# Side-chain edits in a minibinder against an SgcJ/EcaC family oxidoreductase

A phenylalanine on a loop marks the binding site on this target, an SgcJ/EcaC family oxidoreductase from Mesorhizobium. Together with methionines, prolines and other aromatic residues, it forms a largely nonpolar surface.

Target sequence: MSPDSDAGQATQQIVDAFVAAWNTHDAEAFAAIFADDADFTNVFGMKARGRASIEQFHRPIFETMFKDSHLEVMDTQVRPIRPDVIALDMHWSMLRARDPVGNEWPKRHGLISVVVAREQDAWTVVVMHNMDLPEDGMAEAQCELHRPSGATILQRRQSTVSVAERASRWR

Starting minibinder, 65 residues: SILEELKEEAKHPGSLRSVLKAYFMAFVGKDELFENGELTEEVEKELEEIFELVKERFKELKKQQ

Predicted complex (target, then binder):
Amino acid sequence: MSPDSDAGQATQQIVDAFVAAWNTHDAEAFAAIFADDADFTNVFGMKARGRASIEQFHRPIFETMFKDSHLEVMDTQVRPIRPDVIALDMHWSMLRARDPVGNEWPKRHGLISVVVAREQDAWTVVVMHNMDLPEDGMAEAQCELHRPSGATILQRRQSTVSVAERASRWR
Amino acid sequence: SILEELKEEAKHPGSLRSVLKAYFMAFVGKDELFENGELTEEVEKELEEIFELVKERFKELKKQQ
């Protein structure tokens, strides 16, 4: 075991490999960061089990809706659980995804929760769960629920912005 | 089956989330059907209809205001 290997270095290498694989739009490289029996869940709850299925899952979307996308990881949170198990959160943003009619999506944000484990001196992703972050309107609606004391809560349900304006901001 | 899942998702009301899920599922589903040797001319036509439905619903949601 090299004295330069540790949990912090392992997680940084995983983050770097994830970002590089996404930004080269390479499904094989993306799947290679996962354990052979890893679990992946996307923002819609669709699941891929195993490295081969994870590659299959991502290949068509890297060739279509994400073929020009650029992902950045803006922040990470690392929590050692055991000497060979680490929980990692990555806050990501993404530009240049394509919508169903071929136009560019607005910038997206999300959170990926990851479990990384060491097996036979290699650190791999064993679990990855992705989620979209809420749009700005959700934060504003939450503030309105807490702002008026005393029972105006039942009055709030009107839409505030057109669907087209919401779609252009966060989709 | 994958195709049955795609058809069921495409029947959902026209929320933006359900449209995007169906869009995502259609790409993943087509590739899986092809690699499993299940992509026939009939299945391909059915998938193309699903893609067009998703696209039309997306346009409708964008037109709201």
């Amino acid at each position: 075991m090299s004295p330069d290997s540790d949990a912090g270095q392992a997680t940084q290498q995983i983050v770097d490999a994830f970002v590089a694989a996404w930004n080269t739009h390479d499904a094989e490289a993306f799947a290679a960061i996962f354990a052979d029996d890893a679990d992946f869940t996307n923002v819609f709850g669709m699941k891929a089990r195993g490295r081969a299925s994870i590659e299959q899952f991502h290949r068509p979307i890297f060739e279509t809706m994400f073929k020009d996308s650029h992902l950045e990881v803006m922040d990470t949170q690392v929590r050692p659980i055991r000497p060979d198990v680490i929980a990692l959160d990555m806050h990501w943003s993404m530009l240049r995804a394509r919508d169903p009619v071929g136009n560019e999506w607005p910038k997206r944000h999300g959170l990926i929760s990851v479990v990384v484990a060491r097996e036979q001196d290699a650190w791999t992703v064993v679990v990855m769960h992705n989620m979209d972050l809420p749009e700005d309107g959700m934060a504003e609606a939450q503030c309105e629920l807490h702002r008026p004391s005393g029972a105006t809560i039942l009055q709030r349900r009107q839409s505030t912005v057109s669907v087209a304006e919401r779609a252009s901001r966060w989709r | 089956s994958i195709l049955e899942e795609l058809k069921e998702e495409a029947k959902h009301p026209g929320s933006l989330r359900s449209v995007l899920k169906a869009y995502f599922m259609a790409f993943v589903g087509k590739d899986e059907l092809f690699e499993n040797g299940e992509l026939t001319e009939e299945v391909e036509k059915e998938l193309e209809e699903i893609f067009e439905l998703v696209k039309e619903r997306f346009k409708e949601l964008k037109k709201q205001q």

All structures and outcomes described here are model predictions, and none comes from an experiment.

The phenylalanine is target F44, and the starting binder meets it with R17, L20, K21 and F24 of helix 2. Further along that helix, D31 and E35 pair with target R59, while helix 3 rests against the target loop from D99 to W105. Each mutant is made from the best design so far, the incumbent, and compared with it.

## P13A

One would expect the P13A mutant to bind more tightly than the starting design, and it becomes the incumbent. Neither proline nor alanine at this binder loop position keeps contact with the target. The pose shifts, and binder E35 loses its hydrogen bond and packing with target Q56. The contacts do not explain the gain, though removing the proline ring may let the loop settle differently.

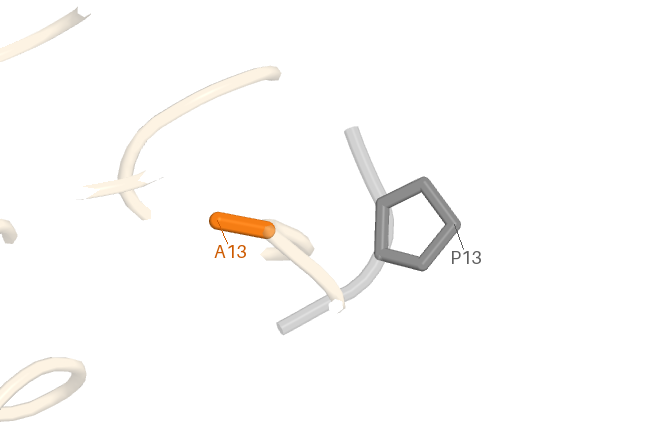
Binder edit P13A, with the old side chain gray and the new one orange; target residues, blue in close-ups, are too distant to appear. Each close-up shows one of several predicted models, with close polar atoms joined by dashes; a bond that most other predictions lack is treated as absent in the text.

## Y23Q

With Y23Q, predicted binding improves over the incumbent, and the edit is kept. In helix 2, glutamine lies against target M65 and P100 just as tyrosine does. The pose moves, and binder R17 gains a salt bridge to target D132. The ring thus appears dispensable, and a slimmer side chain may let the helix seat better.

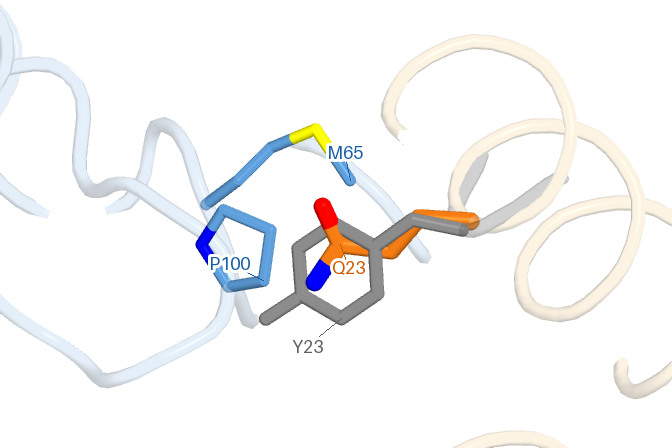
Binder edit Y23Q beside target M65 and P100.

## E35R

E35R is predicted to be very harmful to binding and is discarded. In the incumbent, this helix 2 glutamate again hydrogen-bonds to target Q56 and forms a salt bridge with target R171. The mutant cannot be placed reliably on the target. Reversing the charge plausibly turns attraction to nearby arginines into repulsion.

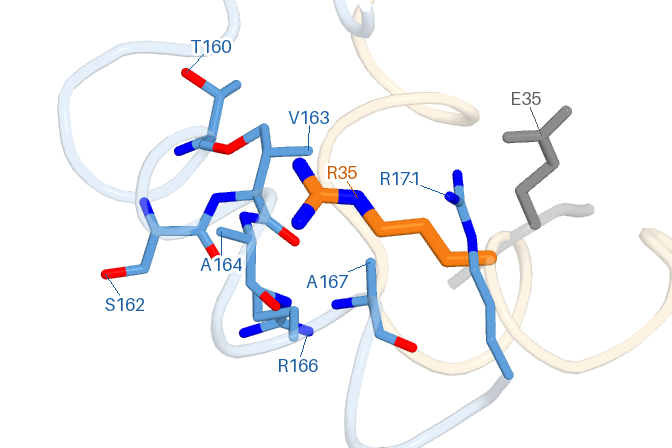
Binder edit E35R overlaid on the earlier pose, with target residues including V163, R166 and R171.

## F58R

Predicted affinity for the F58R mutant falls steeply, so phenylalanine stays. From helix 3, its ring covers target D99, P100, V101 and W105, whereas the mutant has no dependable pose. Arginine probably cannot replace that broad nonpolar contact, even with an aspartate close by.

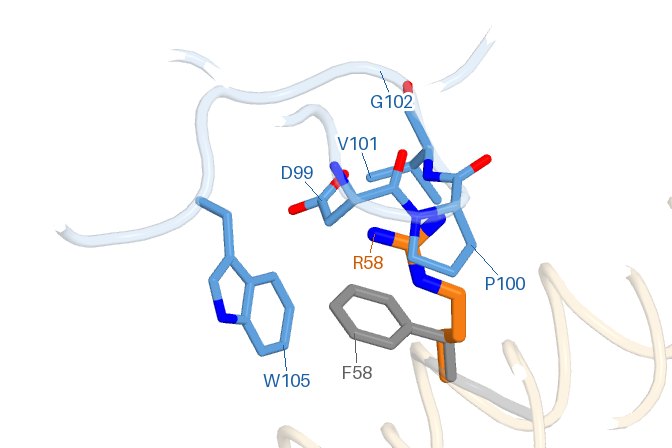
Binder edit F58R overlaid on the earlier pose, with target D99, P100, V101, G102 and W105.

## F24M

The F24M mutant is expected to lose much of the incumbent's affinity and is set aside. Binder F24, in helix 2, nestles among target F44, M46, I61, M65 and F66. With methionine, no convincing arrangement emerges. Hydrophobicity alone seems insufficient here, and the pocket may need a flat, rigid ring.

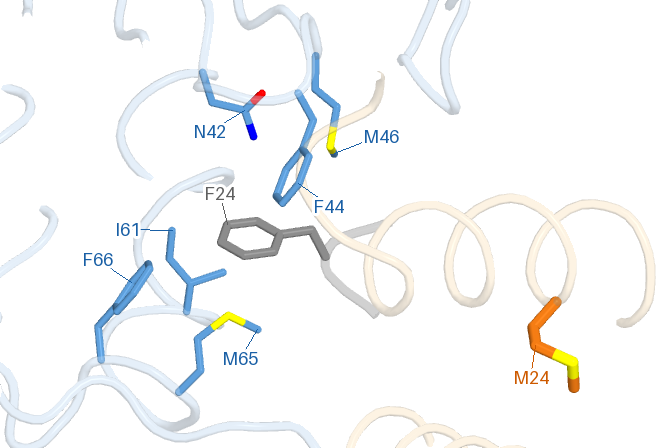
Binder edit F24M overlaid on the earlier pose, among target N42, F44, M46, I61, M65 and F66.

## L6V

The L6V mutant's computed affinity appears far lower than the incumbent's, and leucine is retained. This helix 1 residue has no lasting target contact, yet the mutant's placement is uncertain. Valine is shorter and less suited to helices, so the cost may lie in the binder's own fold.

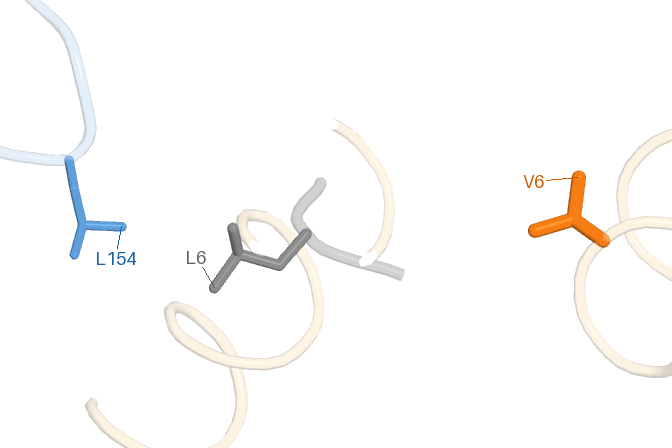
Binder edit L6V overlaid on the earlier pose, with target L154.

## F27S

One would expect the F27S mutant to bind far more weakly than the incumbent, and it is dropped. Binder F27 extends from helix 2 onto target T64 and M65, while the mutant finds no well-defined pose. A small polar serine would likely leave that patch uncovered.

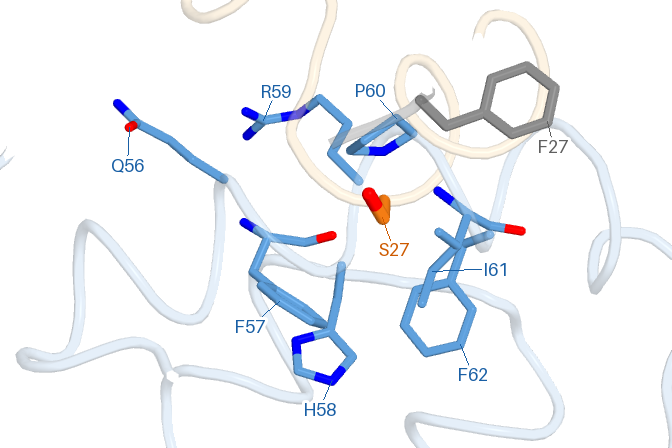
Binder edit F27S overlaid on the earlier pose, with target Q56 through F62.

## K21Y

With K21Y, modelled binding deteriorates sharply, and the incumbent stands. Binder K21, in helix 2, leans on target F44, presumably through its flexible hydrocarbon stem. A stiff tyrosine ring may not fit there, although the mutant yields no trustworthy pose to confirm this.

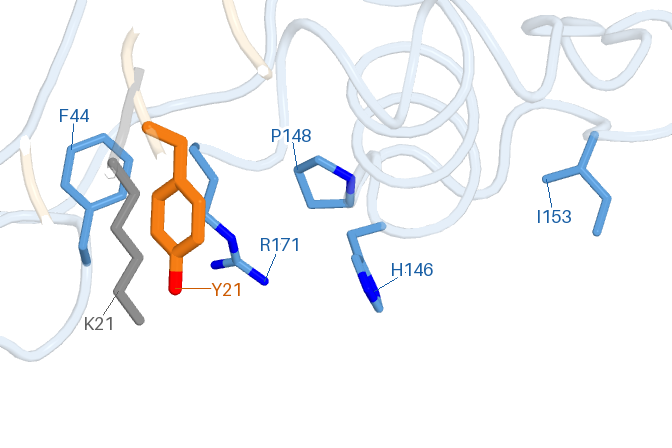
Binder edit K21Y with target F44, H146, P148, I153 and R171.

## S15T

S15T is predicted to be highly beneficial to binding and joins P13A+Y23Q in the incumbent. Neither serine nor threonine in this binder loop steadily touches the target, but the pose changes. Binder Q23 gains hydrogen bonds to target W105 and the backbone of target R98. Binder F24 now reaches target F57, while binder L20 leaves target P100. The added methyl may restrain the loop just before helix 2, positioning the glutamine amide to use its polar groups.

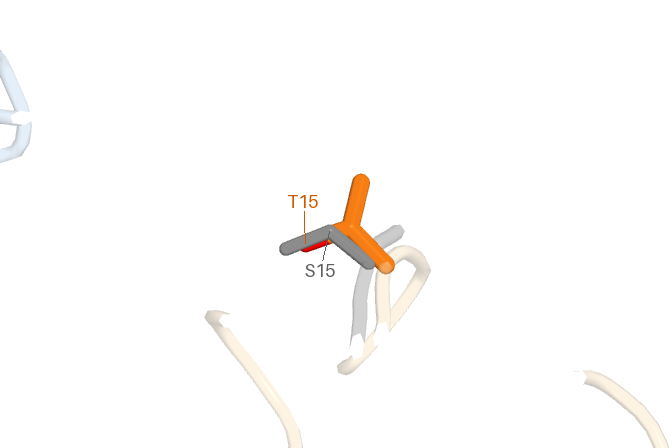
Binder edit S15T, with no target residue near enough to draw.

## F24W

Predicted affinity for the F24W mutant goes down, and the edit is not kept. Tryptophan preserves the partners of this helix 2 position and adds target N42, and binder K21 reaches target M46. However, the pose shifts and binder Q23 loses its hydrogen bonds to target R98 and W105. The larger ring seems to fit the pocket only by displacing the helix.

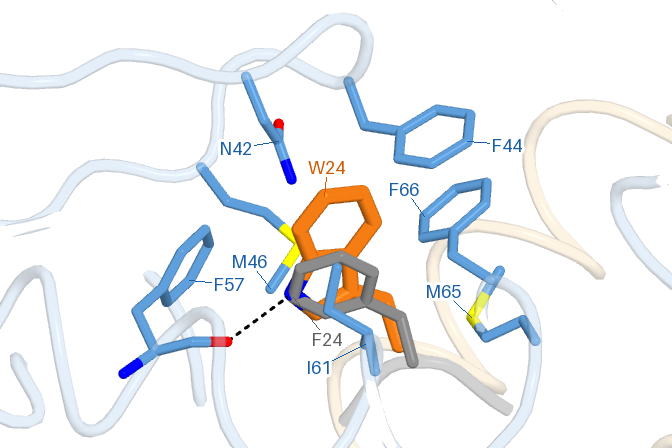
Binder edit F24W among target N42, F44, M46, F57, I61, M65 and F66.

## L3I

The L3I mutant is expected to lose a great deal of affinity and is rejected. This helix 1 position has no steady target contact with either side chain. Binder L20 regains target P100, but the binder's Q23 hydrogen bonds disappear, as does its E35 salt bridge to target R59. Branching nearer the backbone may alter how the helices pack, with effects that reach the interface.

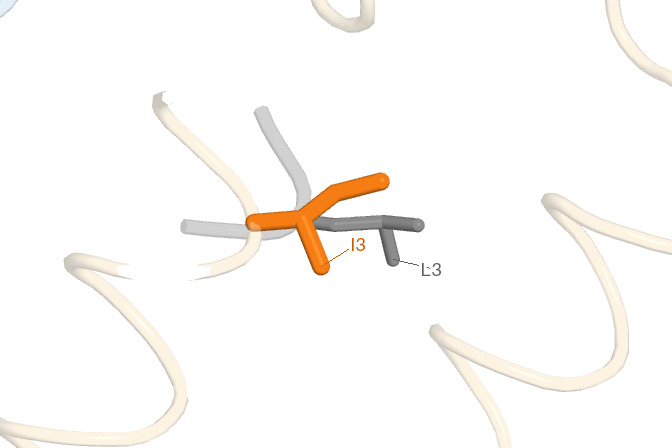
Binder edit L3I, with no target residue in drawing range.

## S18G

The S18G mutant's modelled affinity seems lower than the incumbent's, so serine remains. Neither residue holds a target contact, yet binder Q23 again loses its hydrogen bonds to target R98 and W105. Glycine's flexibility may loosen the early part of helix 2.

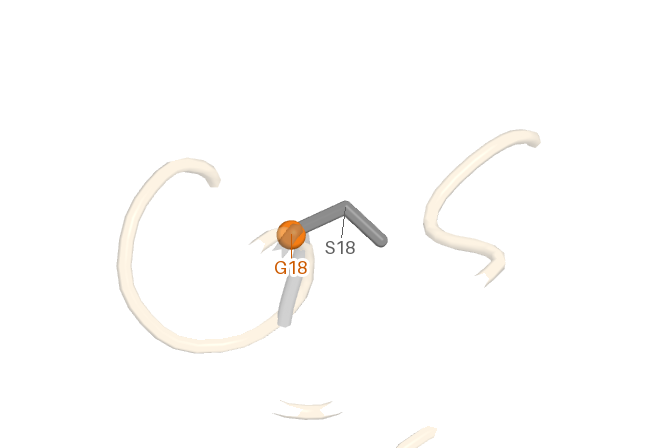
Binder edit S18G, with no target residue close enough to show.

## E49K

One would expect the E49K mutant to bind much more weakly, and the incumbent is unchanged. Binder E49, in helix 3, has no persistent target partner, and the mutant's position on the target is unresolved. Contacts offer no explanation, though charge reversal could upset the binder's internal electrostatics.

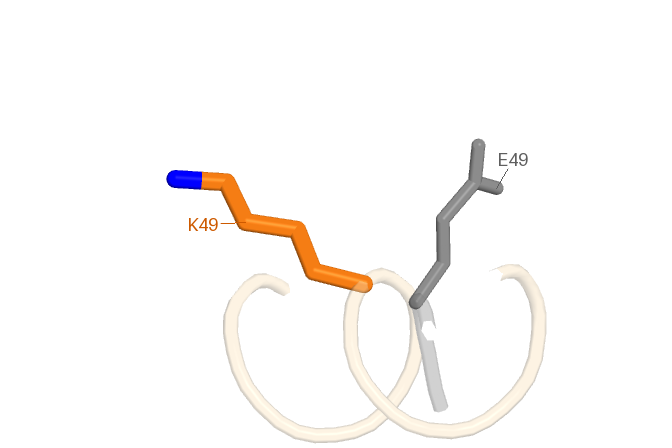
Binder edit E49K, with no target residue nearby to draw.

## E9V

With E9V, predicted binding deteriorates greatly, and the edit is discarded. This helix 1 glutamate does not consistently meet the target, and the mutant lacks a reliable pose. Valine's weaker helix preference or the lost charge might destabilize the binder.

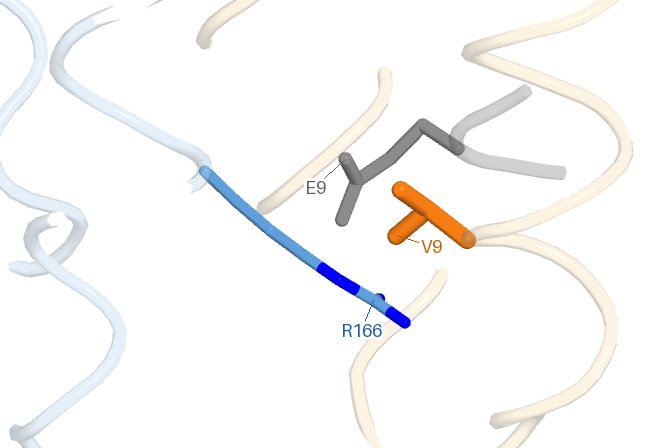
Binder edit E9V overlaid on the earlier pose, with target R166.

## E5S

E5S is computed to be very harmful to binding and is not carried forward. Binder E5 also lies in helix 1 without a steady target contact, and the mutant cannot be confidently positioned. Serine may weaken the helix, but the contacts reveal no cause.

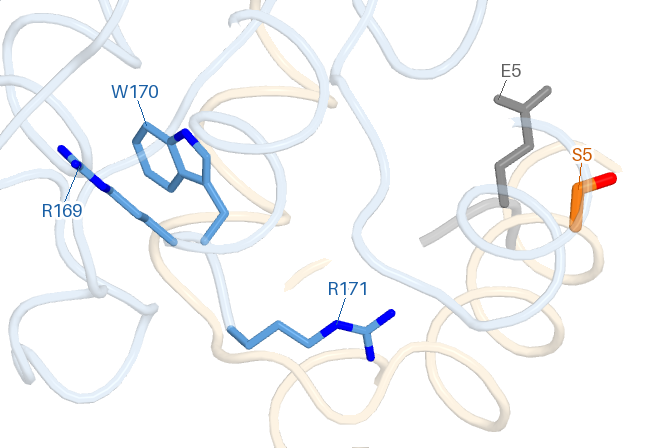
Binder edit E5S with target R169, W170 and R171.

## L16Q

Predicted affinity for the L16Q mutant drops sharply, so leucine stays. At the start of helix 2, binder L16 only grazes target W105, and the mutant has no credible pose. So light a contact hardly accounts for the loss, suggesting that leucine also supports nonpolar packing within the binder.

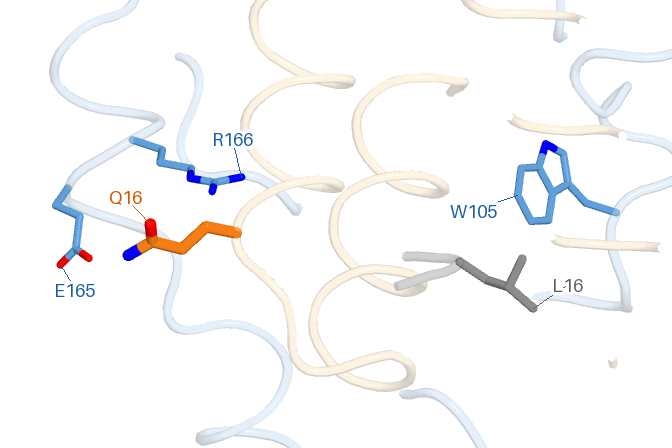
Binder edit L16Q overlaid on the earlier pose, with target W105, E165 and R166.

## E32N

The E32N mutant is expected to lose much of its affinity and is set aside. Binder E32, in helix 2, forms no stable target contact, and the mutant's placement is indeterminate. Asparagine may weaken the helix or reduce longer-range attraction to target arginines.

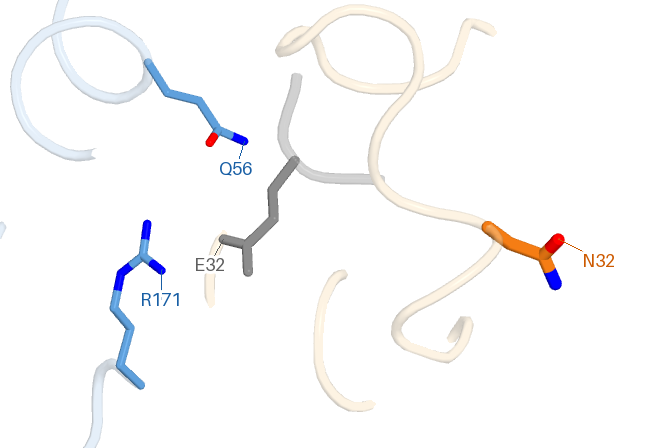
Binder edit E32N overlaid on the earlier pose, with target Q56 and R171.

## The resulting design

The best design overall is P13A+S15T+Y23Q. It is predicted to bind far better than the start, and its interface is modelled with confidence.

Final sequence: SILEELKEEAKHAGTLRSVLKAQFMAFVGKDELFENGELTEEVEKELEEIFELVKERFKELKKQQ

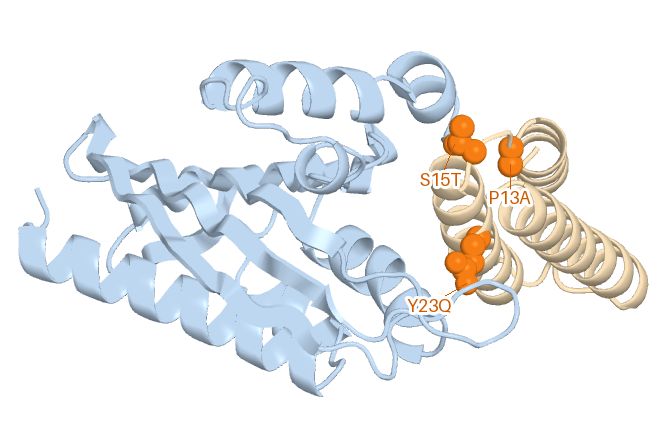
The whole final complex, with the target pale blue, the binder pale orange and the side chains changed by P13A+S15T+Y23Q as orange spheres.

## What the target wants from a binder

The predictions favor a nonpolar face built around the binder's phenylalanines. F24 fills the pocket of target F44, M46, F57, I61, M65 and F66, where it outperforms both methionine and tryptophan. Binder F27 covers target T64 and M65, and binder F58 covers the target loop around P100 and W105. Binder R17, L20 and K21 gather on target F44, with R17 also hydrogen-bonding to the backbone of target V43.

Around this face, the predictions favor glutamine at binder position 23, within hydrogen-bonding reach of target R98 and W105, and an acidic residue at 35, which joins binder D31 opposite target R59. Alanine at 13 and threonine at 15 appear to help indirectly, through the binder's loop.

Changes to avoid are replacing the interface phenylalanines, placing tyrosine at 21, and removing or reversing the acidic charges tested. Positions with little or no target contact also need care: the edits tried at such sites within the binder's helices all lower predicted affinity, probably by disturbing the fold that presents the interface.